The target is the CRISPR-associated endoribonuclease Cas2 from the TACK group: MQYILVYDVSEDDVRNKLRRLLEDYGAKRIQYSAFTAELEEPQLMEIMQKAERLLRGVNGSLIAIPVCSKDESKRISIGRRMEETTVF

The starting binder is a nanobody (VHH) of 116 residues: EVQLVESGGGLVQAGGSLRLFCAASGFTVSSYYMAWLRQAPGKRREWVALILPSGNTVYADSVKDRFTISRDNAKNTVSLQMNSLKPEDTAIYFCARISSFGNWLWGQGTQVTVSS

Backbone model:
Amino acid sequence: MQYILVYDVSEDDVRNKLRRLLEDYGAKRIQYSAFTAELEEPQLMEIMQKAERLLRGVNGSLIAIPVCSKDESKRISIGRRMEETTVF
Amino acid sequence: EVQLVESGGGLVQAGGSLRLFCAASGFTVSSYYMAWLRQAPGKRREWVALILPSGNTVYADSVKDRFTISRDNAKNTVSLQMNSLKPEDTAIYFCARISSFGNWLWGQGTQVTVSS
């Protein structure tokens, strides 16, 4: 499933570690602090767990915004998928 | 009571400009990821622009360099300046507060219609 991954972190060191984390999972930078990636749910959960550890003790967050489904027949849970998006 | 109310939609000619406003109550907009999304007839809702708590912004490719998201923390509002409008920009535009655990807050939307 396609995601937009966006972080907001003031500390340069943590921000760089988050960028590397996303790149290690094949995410491509599209704008400052924004990445796109094709991810299965287990990969997304791994990213969010690793990001939580990096963000512990600092002011910052990472969110994942699902992009619309590949076709109409797979749109059955678009609202649900957005509600299931995890952000730390 | 927590809510978002969009305004500023209307009919505009292609090439024209329009400014949308989103008034928030019950929370501080600068503490959240705030977004504009849109839904054209027969299409799914798509994101348009995002403003982060830091003030940094992210745009969908289709609107980059034409639209500007901003916020006024004193008025607790988020706005979307839309320039060089195209018929493809015709949609209902929604303001949203993004939450990490799935409870996004939405406004009722405001209609934007761009005529040829």

The site lies largely on the target's β-strands, where I4, V6, I63 and I65 offer a hydrophobic surface bordered by the polar D8, Q31 and S61. The nanobody meets it with all three complementarity-determining regions (CDRs) and part of its framework. All structures and outcomes here are computational predictions, and none comes from an assay. Residues are numbered sequentially along each chain, not by an antibody scheme. Every substitution is in the binder and is compared with the working design, the best one so far.

## Round 1: S54D and S100Q

In CDR2, S54 hydrogen-bonds to target D8 through both backbone and side chain, while S100 in CDR3 has no steady partner. The S54D/S100Q variant is predicted to lose affinity and is set aside. It yields no reliable pose. Repulsion between the new aspartate and D8 is plausible, but the two changes cannot be separated here.

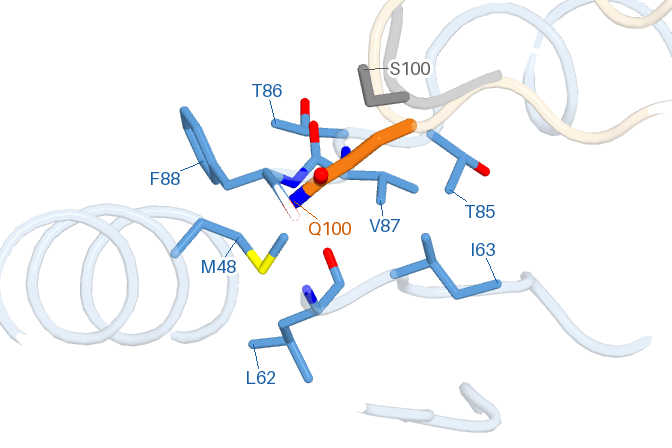
S100Q, overlaid on the earlier pose, with the old side chain gray, the new one orange and target residues, including L62 and I63, blue. In every panel, a dashed line is a polar contact in that particular model; the text counts only contacts that most of the models share.

## Round 2: Y33F and G102N

Y33 in CDR1 rests on target V6 and I63 and hydrogen-bonds to S61 and the backbone of D8. G102 in CDR3 makes no lasting contact. Put simply, Y33F with G102N is predicted to make the binder stick more tightly, and the pair enters the working design.

F33 gives up the hydrogen bonds but lies against target V6, D8 and I63, while N102 reaches target I78. The pose shifts, bringing binder L50 onto target I63 and binder F101 onto target A64. Better packing may outweigh the lost bonds, though neither substitution can claim the credit alone.

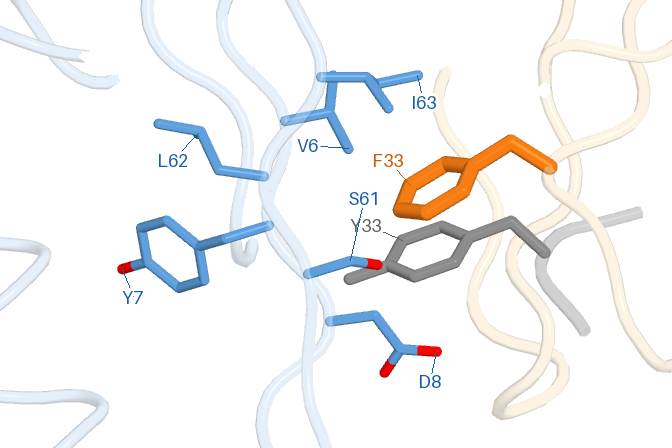
Y33F beside target V6, D8, S61 and I63.

## Round 3: S54D

Binder S54, still hydrogen-bonded to target D8, now changes by itself. With S54D, the modelled association seems to deteriorate, so serine stays. D54 finds no steady contact, and in the shifted pose binder L52 also leaves D8, among other rearrangements. The likely cause is that a hydrogen-bond donor has become a carboxylate, which repels the target's own.

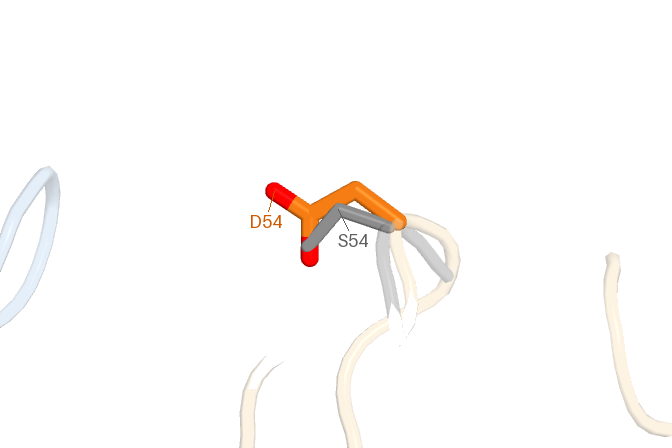
S54D, with the old binder overlaid on the new pose and no target residue near enough to draw.

## Round 4: F33L

Binder F33 covers target V6, D8 and I63. Once F33L is made, the binder is expected to grip far more loosely than the working design, which is retained. No dependable pose emerges. Leucine is hydrophobic too, so the position probably needs the broad, flat face of a ring.

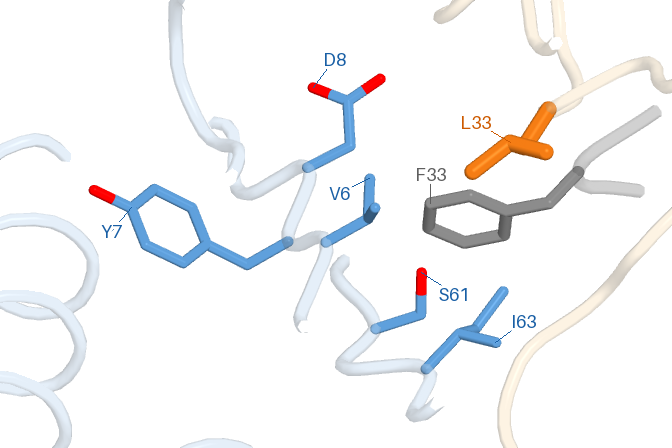
F33L with target V6, Y7, D8, S61 and I63.

## Round 5: F101Y

F101 in CDR3 lies against target M45 and A64. Computation places F101Y about level with the working design, and phenylalanine is kept. As the pose shifts, Y101 only grazes target T86, while framework residue W106 settles on target M82. The gain in one place may offset the loss in the other.

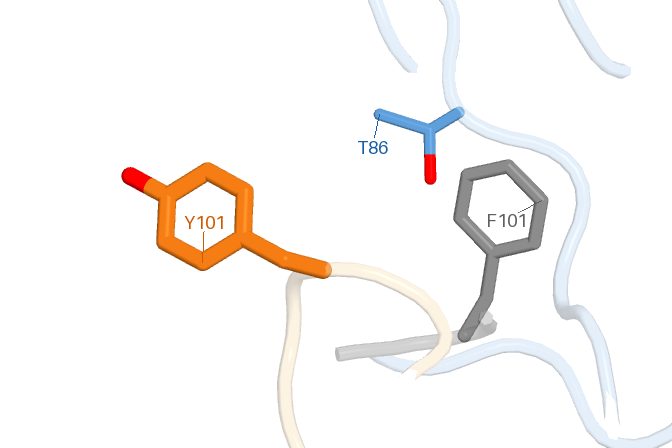
F101Y near target T86, with the old binder overlaid on the new pose.

## Round 6: F33S

Serine replaces the binder's ring over target V6, D8 and I63. The F33S variant is predicted to lose affinity and is dropped. Its pose is uncertain, but a small polar side chain presumably leaves V6 and I63 uncovered, which again argues for an aromatic residue.

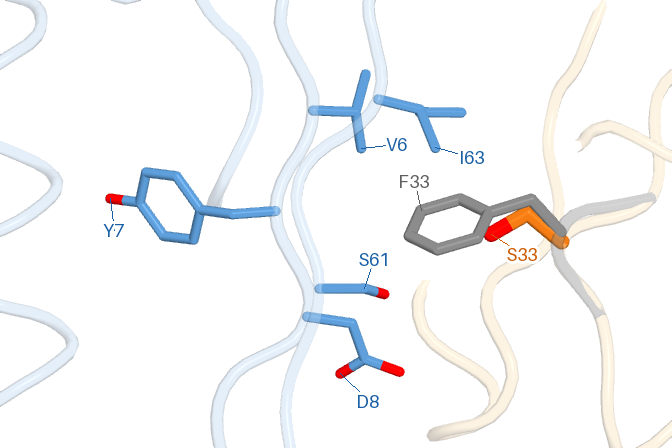
F33S, overlaid on the earlier pose, near target V6, D8 and I63.

## Round 7: V58Y and N103P

V58 in CDR2 sits against target Q31 and A34, and N103 in CDR3 brushes target I78. Put simply, V58Y with N103P is predicted to make the binder stick less tightly, and neither is kept. The variant cannot be placed with confidence. Tyrosine may be too large for the valine's space, or proline may distort CDR3.

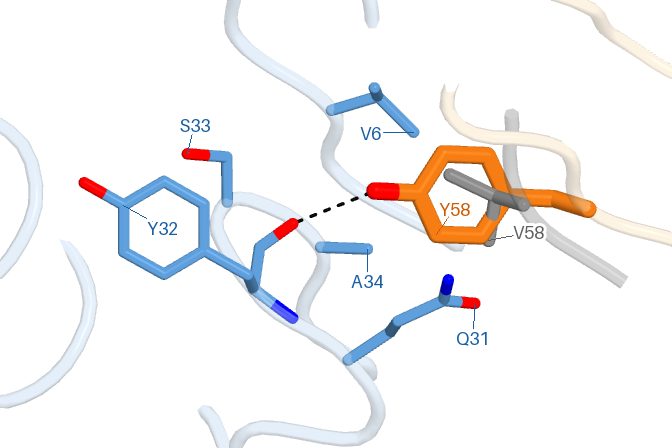
V58Y beside target Q31, Y32, S33 and A34.

## Round 8: F101V

Valine replaces binder F101, which touches target M45 and A64. With F101V, the computed association seems to weaken, so the working design stands. The pose moves, and V101 scarcely reaches A64. A short, branched side chain probably cannot span the distance to the helix bearing M45.

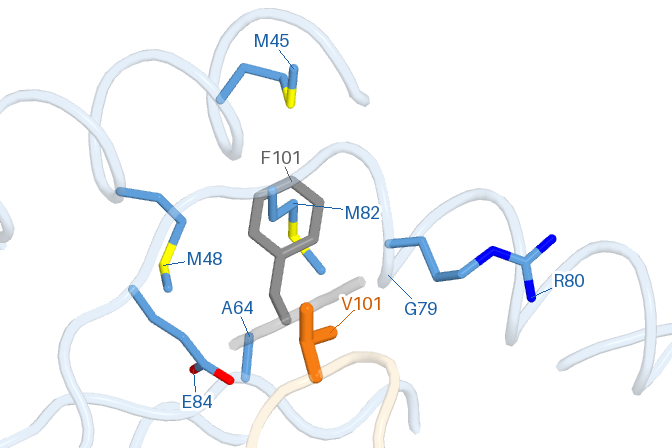
F101V among target residues including M45, M48 and A64.

## Round 9: I98P and L105M

In CDR3, I98 rests on target I63, and L105 lightly touches target T85. Once I98P and L105M are made, the binder is expected to grip more loosely, and both are discarded.

Neither new residue holds a contact. The shifted pose also separates binder R44 from target S69 and binder F101 from target A64. Proline removes a hydrophobic side chain's reach and constrains the backbone, making it the likelier cause, though it is not tested alone.

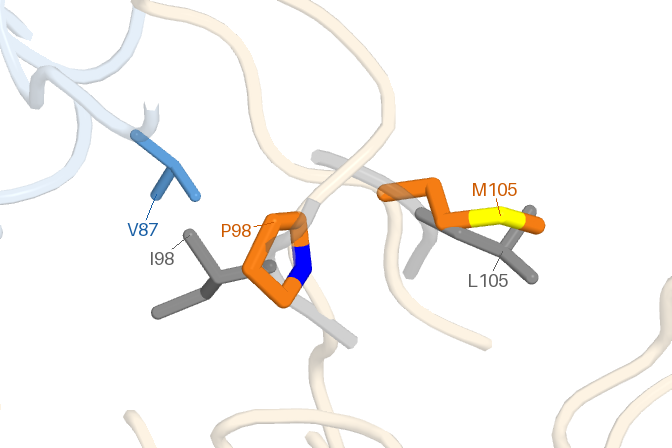
I98P and L105M, with the old binder overlaid on the new pose and target V87 drawn.

## Round 10: W104Q

W104 in CDR3 leans on target I65. The prediction puts W104Q below the working design, so tryptophan remains. Q104 has no stable partner, and the pose shifts with the same losses at binder R44 and F101. A flexible amide is probably a poor substitute for an indole ring against isoleucine.

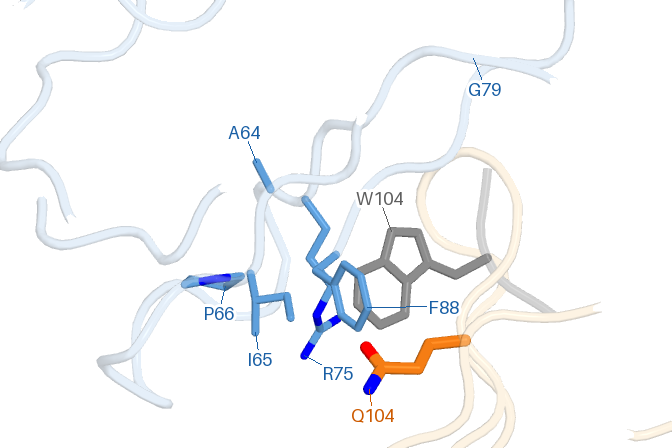
W104Q near target A64, I65 and P66.

## Round 11: F33L and N56I

Binder F33 lies over target V6, D8 and I63, and N56 in CDR2 meets target Y32. The F33L/N56I variant is predicted to lose much of its affinity and is not adopted. It gives no credible pose. F33L alone has a similar effect, so N56I evidently offers no rescue, and its own effect is unknown.

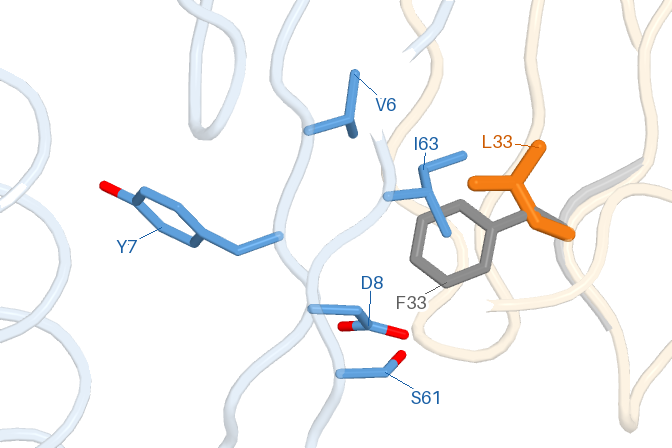
F33L, overlaid on the earlier pose, with target V6, Y7, D8, S61 and I63.

## Round 12: N56L and F101H

Binder N56 contacts target Y32, and binder F101 contacts target M45 and A64. Put simply, N56L with F101H is expected to make the binder stick less tightly, leaving the working design unchanged.

In the altered pose, L56 only skims target Y32 and S33, and H101 has no regular contact. The smaller, more polar histidine ring may suit this hydrophobic spot poorly, but either change could be responsible.

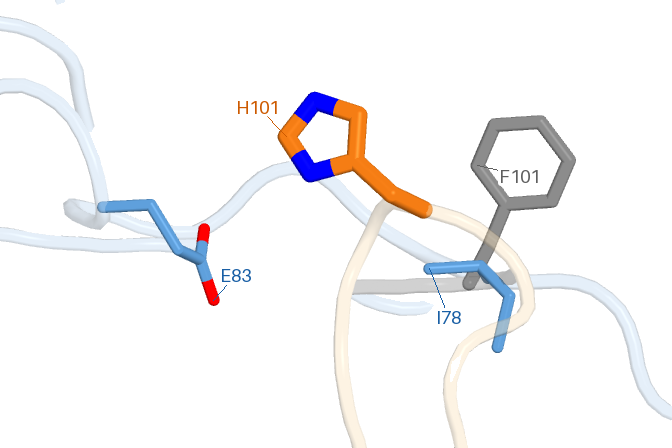
F101H near target I78 and E83, with the old binder overlaid on the new pose.

## Round 13: L50V

L50 in CDR2 presses on target V6, I63 and I65. With L50V, the modelled association seems to improve, and the variant becomes the working design.

V50 itself just brushes target I65. The pose shifts, however, so that binder F33 adds target Y7 and S61 and binder W104 reaches target I78, while binder N56 leaves target Y32. Leucine may have been propping the surfaces apart. A residue with many contacts is not always the best fit, since a smaller one can let its neighbors seat more closely.

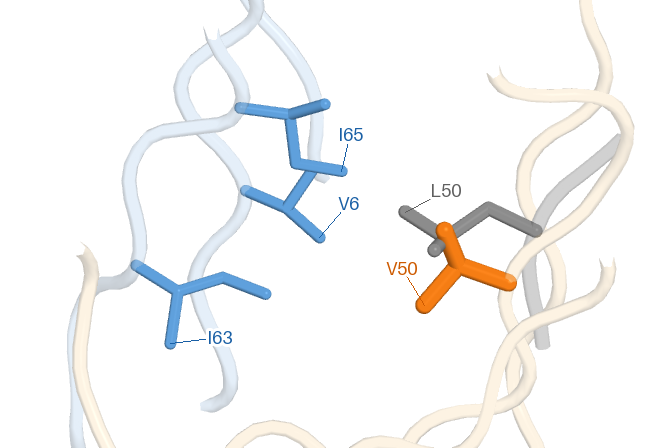
L50V facing target V6, I63 and I65.

## Round 14: L52R and S99Q

L52 in CDR2 touches target V6 and D8, and S99 in CDR3 has no steady contact. Once L52R and S99Q are made, the binder is predicted to grip more tightly, and both are carried forward.

R52 keeps the contacts with target V6 and D8, adds target S33, and hydrogen-bonds to the target backbone at Y7, Y32 and S33. Q99 only grazes target I63. As the pose adjusts, binder V58 gains target V6, while binder W104 and W106 leave target I78. Arginine suits this spot, with a hydrocarbon stem for packing and a positive, hydrogen-bonding tip near an acidic residue. It probably drives the gain, although the pair is not separated.

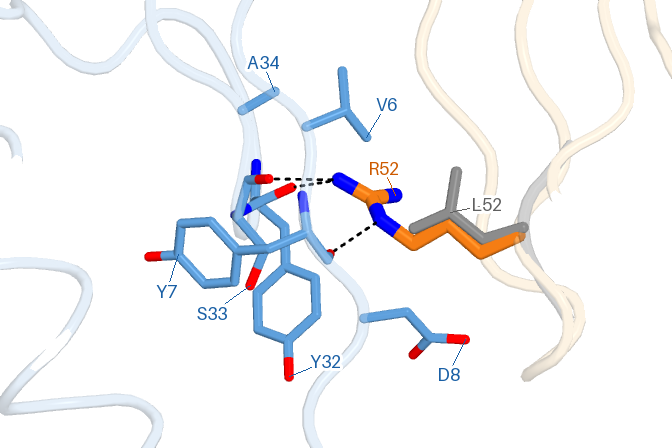
L52R with target V6, Y7, D8, Y32 and S33.

## Round 15: R52F

Phenylalanine replaces binder R52, which lies against target V6, D8 and S33 and bonds to the nearby backbone. Computation places R52F far below the working design, so arginine stays. No trustworthy pose is found. The ring offers neither charge nor hydrogen-bond donors, and it may be too rigid for a space that accepts both leucine and arginine.

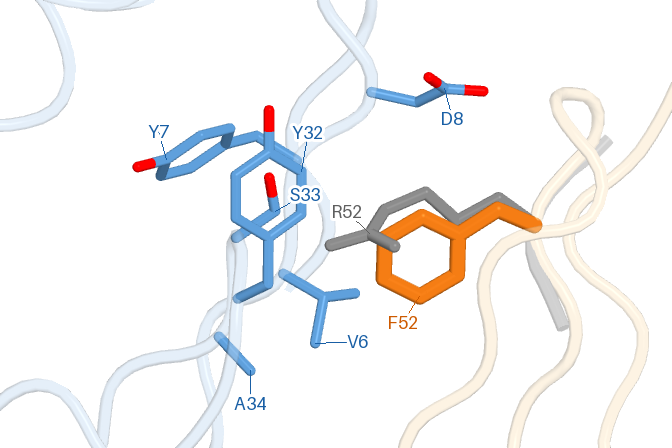
R52F beside target V6, D8, Y32 and S33.

## Round 16: F101Y

In the present working design, binder F101 touches target L44, M45 and A64. The F101Y variant is predicted to gain affinity and becomes the working design.

Y101 lies against target L44 and M48, and binder S100 forms a backbone-to-backbone hydrogen bond with target A64. The same substitution makes little difference in round 5. The intervening changes have shifted the pose, perhaps leaving tyrosine better placed against the helix, so a substitution's value can depend on its background.

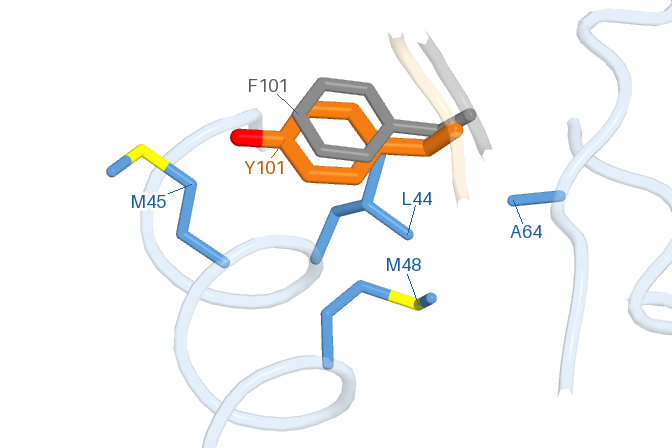
F101Y with target L44, M45, M48 and A64.

## What the target asks of a binder

The best design carries Y33F, L50V, L52R, S99Q, F101Y and G102N, and is predicted to bind far better than the start, with a confidently modelled interface: EVQLVESGGGLVQAGGSLRLFCAASGFTVSSYFMAWLRQAPGKRREWVAVIRPSGNTVYADSVKDRFTISRDNAKNTVSLQMNSLKPEDTAIYFCARIQSYNNWLWGQGTQVTVSS

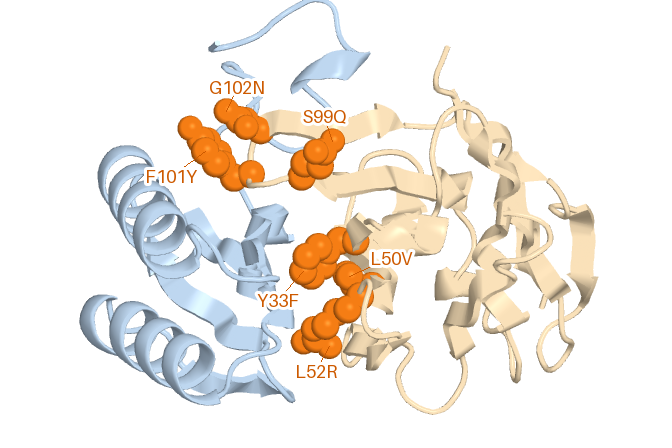
The whole final complex, with the target pale blue, the binder pale orange and the side chains that differ from the start as orange spheres.

The predictions favor hydrophobic cover for the target's strands. Binder position 33 needs an aromatic ring over target V6 and I63, with I98 on target I63 and I65, W104 on I65, and a compact valine at 50 that appears to leave them room. At binder position 101, a large ring suits the target's helix, with tyrosine preferred in the final setting.

At the polar edge, they favor binder R52 reaching the target backbone and binder S54 bonding to target D8, with V58 nearby against target Q31 and A34. The framework adds support that no round tests: R44 on target C68 and S69, W47 on target I4, I65 and V67, and W106 on target M82.

The predictions argue against a negative charge at binder position 54, leucine or serine at 33, phenylalanine at 52, valine at 101 and glutamine at 104. Prolines in CDR3 and tyrosine at 58 also look unfavorable, though they appear only in paired substitutions.